Side-chain replacements in a nanobody against holo-[acyl-carrier-protein] synthase

The target was holo-[acyl-carrier-protein] synthase from Eubacteriales.

Target sequence: MYPGVDVIEIERVEQAFKRQPKLVERLFTERECKALKGKAVQSYAARFAGKEAILKTLGSELPGLSWHDIEILTNPSGEPIVYLSSRAMAKVSVRGGSQVRVSLSHNRTQAMAFAILT

Starting nanobody, numbered sequentially rather than by an antibody scheme: DVQLVESGGGLVQPGGSLRLSCAASGFTISDYAMGWFRQAPGKEREFIGAIEPKGDSTYYAVSEKGRFTISRDNSKNTLYLQMNSLRPEDTAVYYCAAGLSVRRARYTEAYVYWGQGTLVTVSS

This is the structural model for those sequences.
């Protein structure tokens, strides 16, 4: 098992999106953008922290992966579900695992995520 | 108003050393992943290295190991690139950039703020 954790300040994410509106589409897949549409910046920050935490479970150097190789969506009960591209899944397999799960949280100023490769 | 301004570029002989500075205004550089890139004529922008937010952990492109050092002076809100043993192949415009994450620091799309660049020419 390999854990990953990330914390980010929501204000930094908000300011980055204001300066570079295209950043949202660089970080998130089309499906993620549709799911996040109309949600507060805290939700975006939590998803970004989720992608960072997931990347940490895959190792220290990750050449060839993009932000779109990792998707975090929700099931009907509201639980986060991780979808990995074939490329990202190959990294999971190299580490002896078969899946990655994530938990997301935020308060007023920070968003955080915990991920585990199993 | 967010700004990154590189300085310290110029003409240097092979084997020489040069220190580049990147002064930030409008944000605190210790809150961001900070990176250095370069672009030689006719080539794509190339990753040199990056430093983590809040900490002092640095990451370098394999081709640059041992010659280049990234550091940060938080009291001056300034990022540095120390370049030693310079070669003609190091001739390029050097850029600093700020981003949200060091994990993707090798890729230009991870950076949200960019400087204008400073030219370094290494020639005998």
């Amino acid at each position: 098992m390999y854990p990953g954790v990330d914390v980010i300040e929501i204000e930094r994410v908000e300011q980055a999106f204001k300066r570079q509106p295209k950043l949202v589409e660089r970080l998130f897949t089309e499906r993620e953008c549709k799911a996040l549409k109309g949600k507060a910046v805290q939700s975006y920050a939590a998803r970004f922290a989720g992608k960072e935490a997931i990347l940490k479970t895959l190792g220290s150097e990750l050449p060839g992966l993009s932000w779109h190789d990792i998707e975090i969506l929700t099931n009907p009960s509201g639980e986060p579900i991780v979808y990995l591209s074939s490329r990202a899944m190959a990294k999971v397999s190299v580490r002896g695992g078969s899946q990655v799960r994530v938990s997301l949280s935020h308060n007023r100023t920070q968003a955080m995520a915990f991920a585990i490769l199993t | 108003d967010v700004q990154l301004v590189e300085s310290g570029g110029g003409l240097v002989q092979p084997g020489g050393s040069l220190r580049l500075s990147c002064a930030a205004s409008g944000f605190t550089i210790s809150d961001y992943a900070m990176g250095w890139f370069r672009q030689a004529p006719g080539k794509e922008r190339e990753f040199i290295g990056a430093i983590e937010p809040k900490g002092d952990s640095t990451y370098y492109a394999v081709s640059e190991k041992g010659r280049f050092t990234i550091s940060r002076d938080n009291s001056k809100n300034t990022l540095y690139l120390q370049m030693n043993s310079l070669r003609p192949e190091d001739t390029a415009v050097y850029y600093c950039a700020a981003g949200l994450s060091v994990r993707r620091a090798r890729y230009t799309e991870a950076y949200v703020y960019w400087g204008q660049g400073t030219l370094v020419t290494v020639s005998s």

All structures and binding outcomes were predicted by computer modelling, and none was measured.

1. The variant L100->W + R104->L + Y107->W + E109->M scored below the starting design, which remained the reference. In that design's CDR3 loop, L100 lay against target I8 and F48, R104 hydrogen-bonded to the backbone of target L65 and rested on W67, Y107 grazed target L62 to G64, and the E109 backbone bonded to target R26. The variant could not be placed reliably, and no single replacement could be blamed.

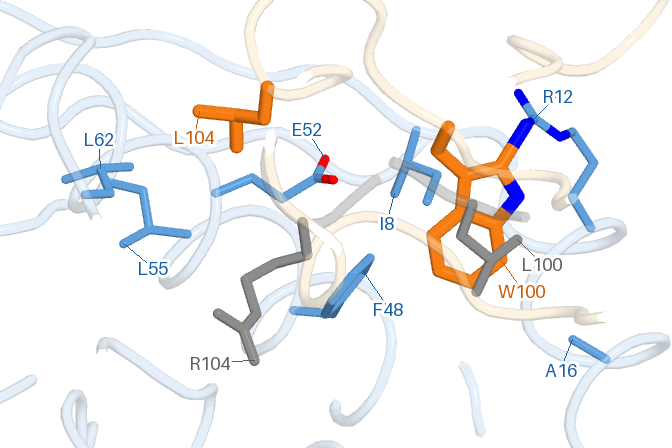
L100->W + R104->L near target I8, F48 and L55, with old side chains in gray, new ones in orange and target residues in blue. Throughout, dashed lines are the polar contacts of just the one model drawn; a bond that most other predictions lack is treated as absent in the text.

2. Predicted affinity decreased with Y32->R. The CDR1 tyrosine had rested against target R12, in a helix. The new side chain's position was uncertain, but exchanging an aromatic ring for a positive charge beside an arginine plausibly turned a favorable contact into a repulsive one.

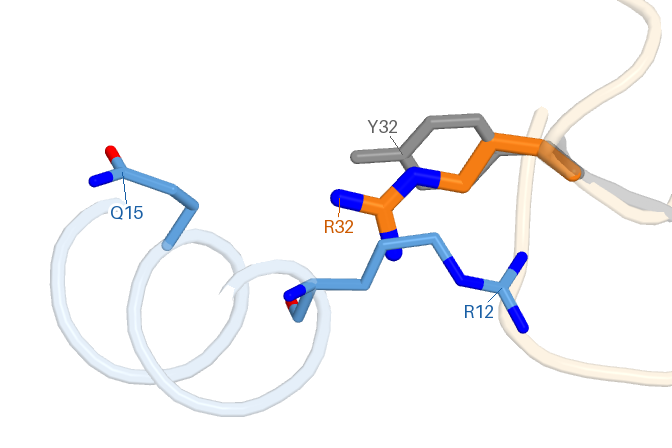
Y32->R beside target R12 and Q15, with the variant laid onto the reference pose.

3. R103->K + R104->D was predicted to diminish binding. Binder R103 had stretched along target E52, L55, K56 and S60 and bonded to the G59 backbone, while binder R104 had engaged target L65 and W67. No dependable pose emerged. Lysine offers fewer hydrogen bonds than arginine, and aspartate is probably too short and polar to cover a tryptophan, so either replacement could have contributed.

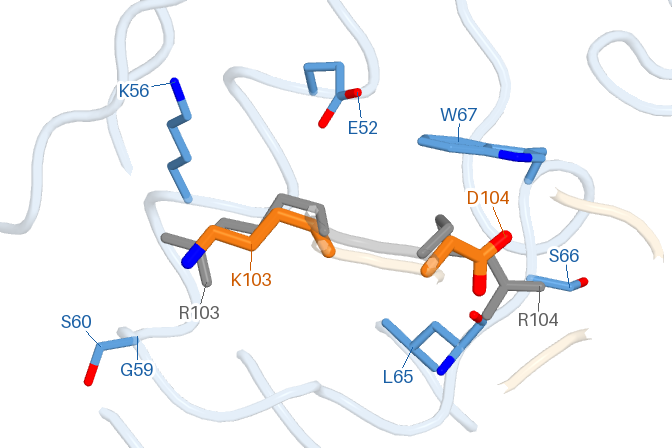
R103->K + R104->D among target E52, K56, G59, L65 and W67.

4. With R103->Y + Y107->K, predicted affinity was essentially unchanged, and the starting design was kept. The pair put a ring in place of the arginine beside target E52 and K56, and a charge in place of the tyrosine skimming target L62 to G64. The pose was too uncertain to show whether both were neutral or one offset the other.

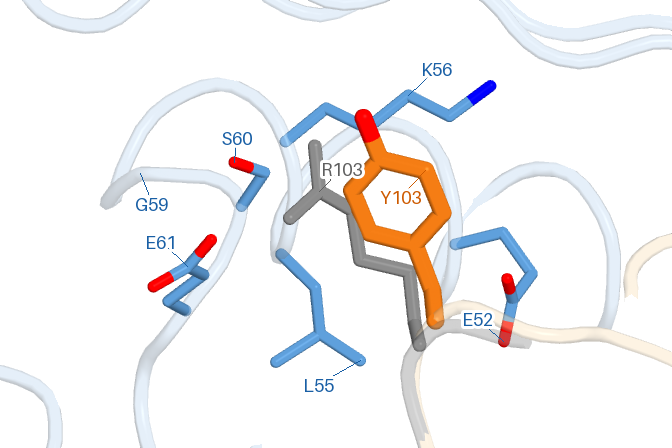
R103->Y near target E52, L55, K56 and S60.

5. R103->Y alone increased predicted affinity and became the reference. The tyrosine gave up the arginine's bond to target G59 and settled against target K56 and L62. An uncharged ring may suit the hydrocarbon parts of these residues while avoiding repulsion from the lysine. The gain came despite lost contacts between binder V2 and target R19 and between binder L100 and target I8. It also suggested that Y107->K had cancelled the benefit in the preceding variant.

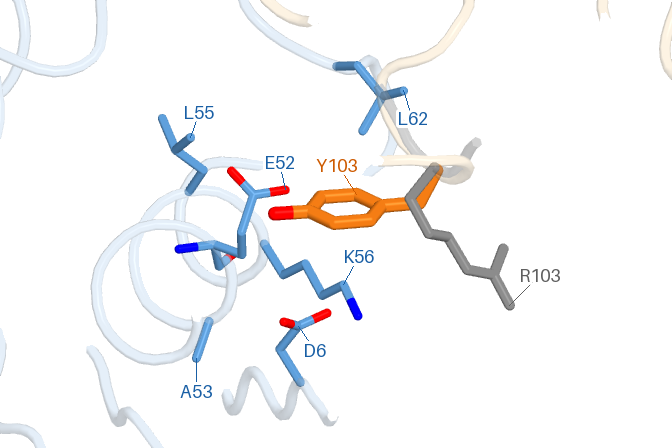
R103->Y near target K56 and L62, with the old binder laid onto the new pose.

6. G99->E + R104->S scored below the new reference. Binder G99 had only brushed target R12, whereas binder R104 lay across target L55 and W67 and bonded to the L65 backbone. Serine would be expected to leave much of that surface uncovered, although without a reliable pose its effect could not be separated from that of the glutamate.

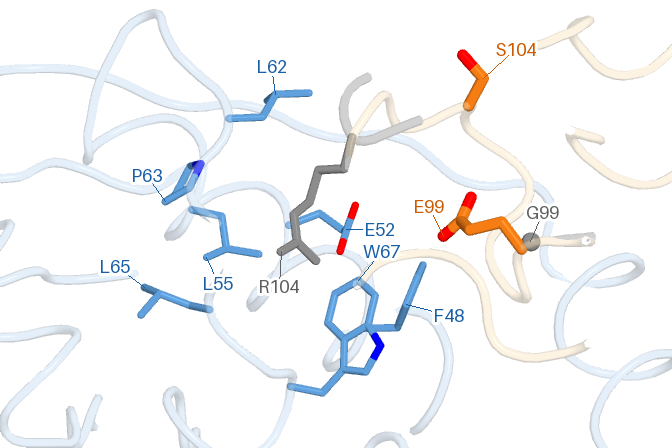
G99->E + R104->S laid onto the reference pose, with target F48, L55, L65 and W67.

7. Predicted affinity decreased sharply with S101->W. The small CDR3 serine had formed a hydrogen bond with target E52, in a helix. The model could not position the variant with confidence, but tryptophan removed the hydroxyl and probably added more bulk than the site could hold.

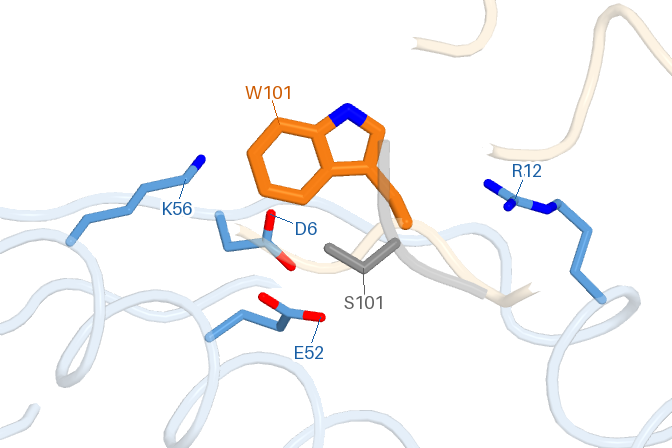
S101->W among target D6, R12, E52 and K56.

8. L100->F + Y103->R + R106->E + V112->L scored far below the reference. Binder L100 and V112 had contacted target F48 and L23, respectively, with backbone bonds to target R12 and R26, while binder R106 scarcely reached target E61 and L62. The new contacts were unresolved. Undoing the favorable tyrosine at 103 likely cost something, and enlarging two hydrophobic side chains may have added crowding.

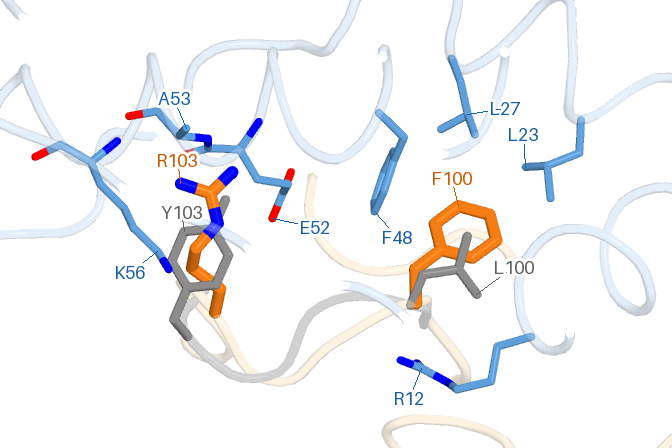
L100->F + Y103->R laid onto the reference pose, near target R12, F48, E52 and K56.

9. G99->D + L100->A was predicted to diminish binding greatly. No trustworthy pose was obtained, but alanine would struggle to reach target F48 as the leucine had. Aspartate also introduced a charge and restricted the backbone where glycine had lightly touched target R12. Either effect might have unsettled this part of CDR3.

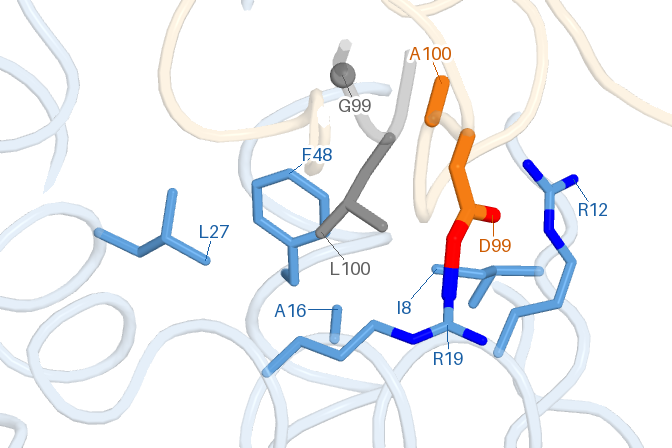
G99->D + L100->A near target I8, R12, A16 and F48.

10. A large decrease in predicted affinity followed F27->Y + G99->N + Y103->I + Y107->E. Binder F27 and G99 had been marginal neighbors of target R19 and R12. The tyrosines had done more, with Y103 against target K56 and L62, and Y107 against target L62 and P63 and bonded to the L62 backbone. Losing both rings was a plausible cause, though the variant's placement was uncertain.

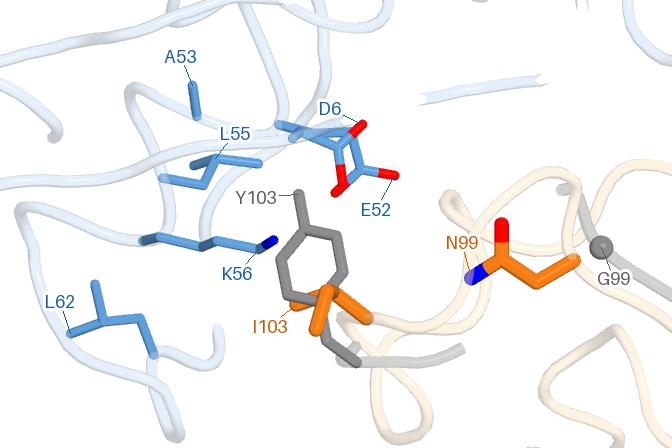
G99->N + Y103->I with target E52, L55, K56 and L62.

11. A110->D was predicted to boost binding and was carried forward. Where the CDR3 alanine had hardly reached target W67, aspartate formed a hydrogen bond, presumably accepting it from the indole NH. The pose shifted as well, bringing binder D31, Y103 and R106 against target R12, L55 and L62, respectively. Binder Y111 lost its backbone bond to target R26, and binder V112 left target L23. The gain may therefore have reflected both the new bond and the rearrangement.

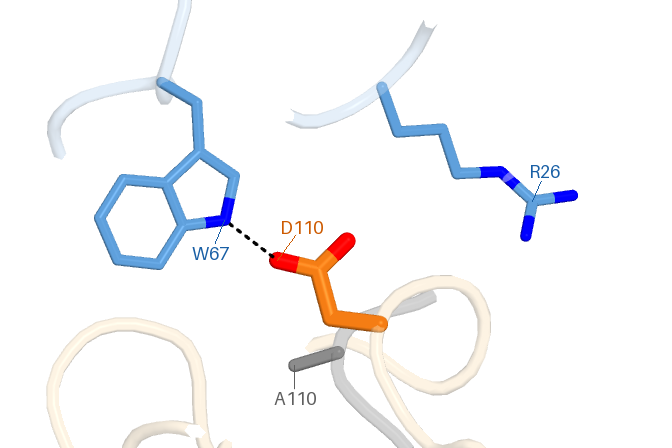
A110->D beside target R26 and W67, with the old binder laid onto the new pose.

12. D31->G scored above the reference and succeeded it. This CDR1 position kept its backbone hydrogen bond to target R12 but no longer packed against it, and binder D110 gained a salt bridge with target R26. In the starting design D31 had sat close to target E9, so relief of repulsion between like charges may also have helped.

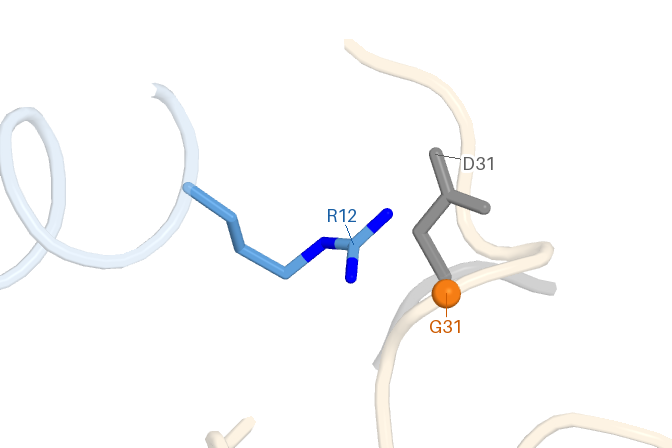
D31->G beside target R12.

13. G31->Y + R106->H strongly decreased predicted affinity. The tyrosine retained the backbone bond to target R12 and added contact with target E9, while histidine lost only the arginine's faint contact with target G64. These small differences did not explain so large a decrease.

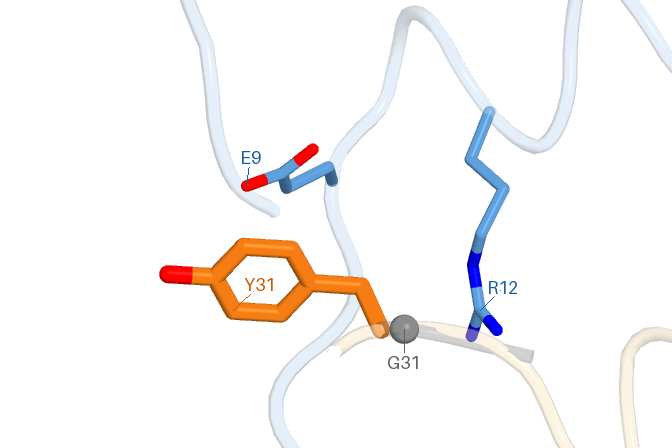
G31->Y beside target E9 and R12.

14. Predicted affinity increased with the binder replacements E52->S + R104->F, and both entered the reference. Binder position 52, in CDR2, had no persistent target contact before or after. At 104, arginine had by now contacted target S66 and W67, and phenylalanine kept both while adding L55 and L65. This largely hydrophobic patch plausibly preferred an aromatic ring, although the replacement was not tested alone. Binder S101, Y103 and Y107 also gained contacts with target F48, W67 and R26, respectively, whereas binder Y59 left target L62 and binder Y111 lost a backbone bond to target Q20.

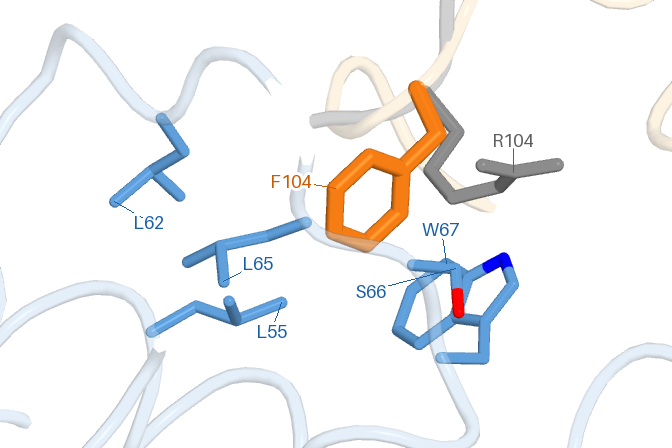
R104->F among target L55, L62, L65, S66 and W67.

15. S101->N + Y113->F scored far below the reference. Serine had fitted against target F48 and W67 while bonding to target E52, and asparagine kept only the W67 contact. Binder D110 also lost its hydrogen bond to that tryptophan. Phenylalanine at 113 stayed on target R19 and added Q15. Together with the S101->W result, this pointed to position 101 as the likelier cause, without excluding a cost at 113.

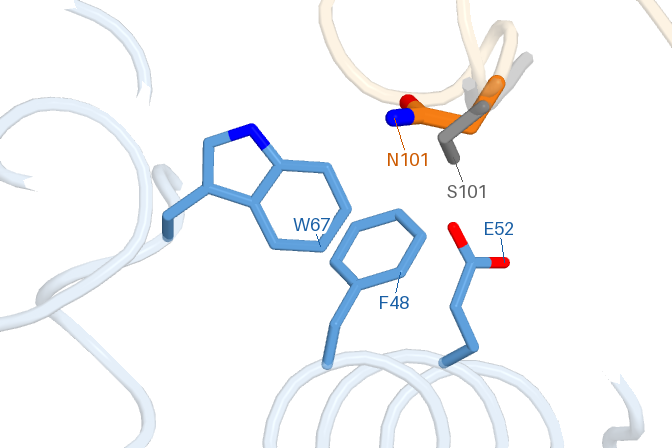
S101->N among target F48, E52 and W67.

16. T108->P scored about level with the reference and was not adopted. Neither residue at this CDR3 position made lasting contact with the target. The loop apparently tolerated proline's rigid backbone, even though neighboring Y107 lost its contact with target R26.

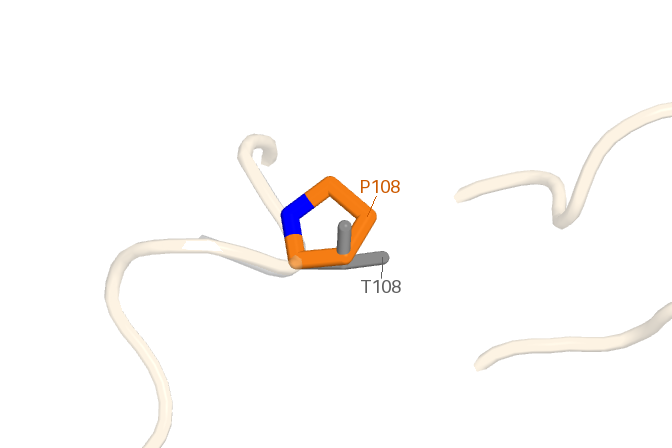
T108->P, with no target residue close enough to be drawn.

17. R106->E left predicted affinity much the same, and the reference stood. Neither side chain engaged the target consistently, which probably explained why even a charge reversal mattered little. In hindsight, this replacement was an unlikely source of the large decrease in variant 8, although the reference had changed since then.

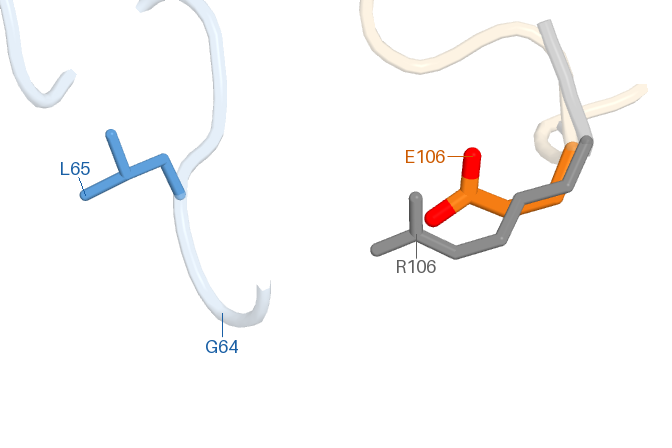
R106->E near target G64 and L65.

18. P53->K + G99->A + V102->I + T108->P was predicted to boost binding, and all four replacements were retained. None of these positions, 53 in CDR2 and the others in CDR3, held a stable target contact before or after, and binder V112 lost a backbone bond to target R19. The contacts thus did not account for the gain. An effect on loop shape or stiffness was possible, but no single replacement could be credited, and T108->P alone had been neutral.

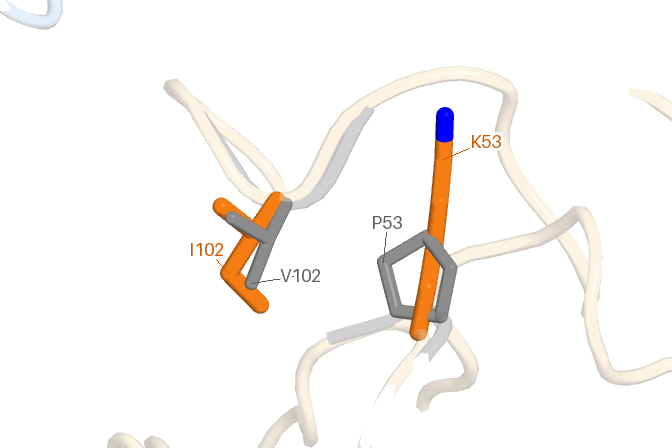
P53->K + V102->I, with no target residue close enough to be drawn.

Variant 18 was the best design overall, scoring far above the start with a confidently predicted interface. It carried D31->G + E52->S + P53->K + G99->A + V102->I + R103->Y + R104->F + T108->P + A110->D.

Final sequence: DVQLVESGGGLVQPGGSLRLSCAASGFTISGYAMGWFRQAPGKEREFIGAISKKGDSTYYAVSEKGRFTISRDNSKNTLYLQMNSLRPEDTAVYYCAAALSIYFARYPEDYVYWGQGTLVTVSS

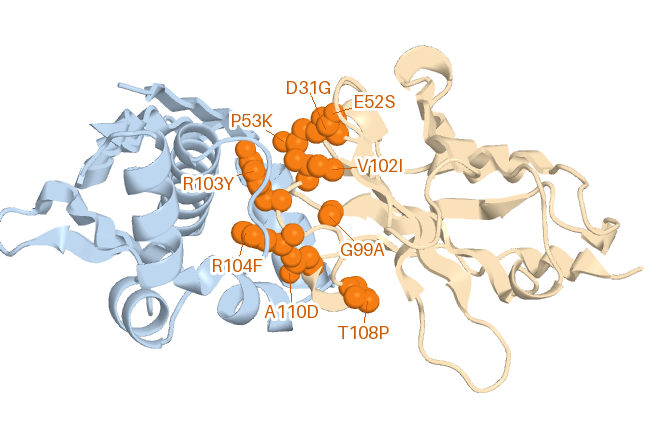
The final complex, with the target in pale blue, the binder in pale orange and side chains that differ from the start as orange spheres.

Overall, the predictions favored an interface carried by CDR3. They preferred aromatic rings at binder 103 and 104, with tyrosine against target L55, K56, L62 and W67 and phenylalanine against target L55 and L65 to W67. They also favored a small hydroxyl at binder 101, bonded to target E52, and a carboxylate at binder 110, linking target R26 and W67. Binder L100 supplied an aliphatic contact with target R12, A16 and F48, while binder V112 and Y113 covered the target helix around A16 and R19, and binder E109 rested on target R26. In CDR1, the favored pairing at target R12 was a backbone bond from G31 and the ring of Y32.

The predictions disfavored a positive charge at binder 32 and larger side chains at 101, and preferred glycine to an acid at 31. Resizing L100, placing short polar residues at 104 or putting tyrosine at 31 also accompanied decreases in predicted affinity, although only in combination with other replacements.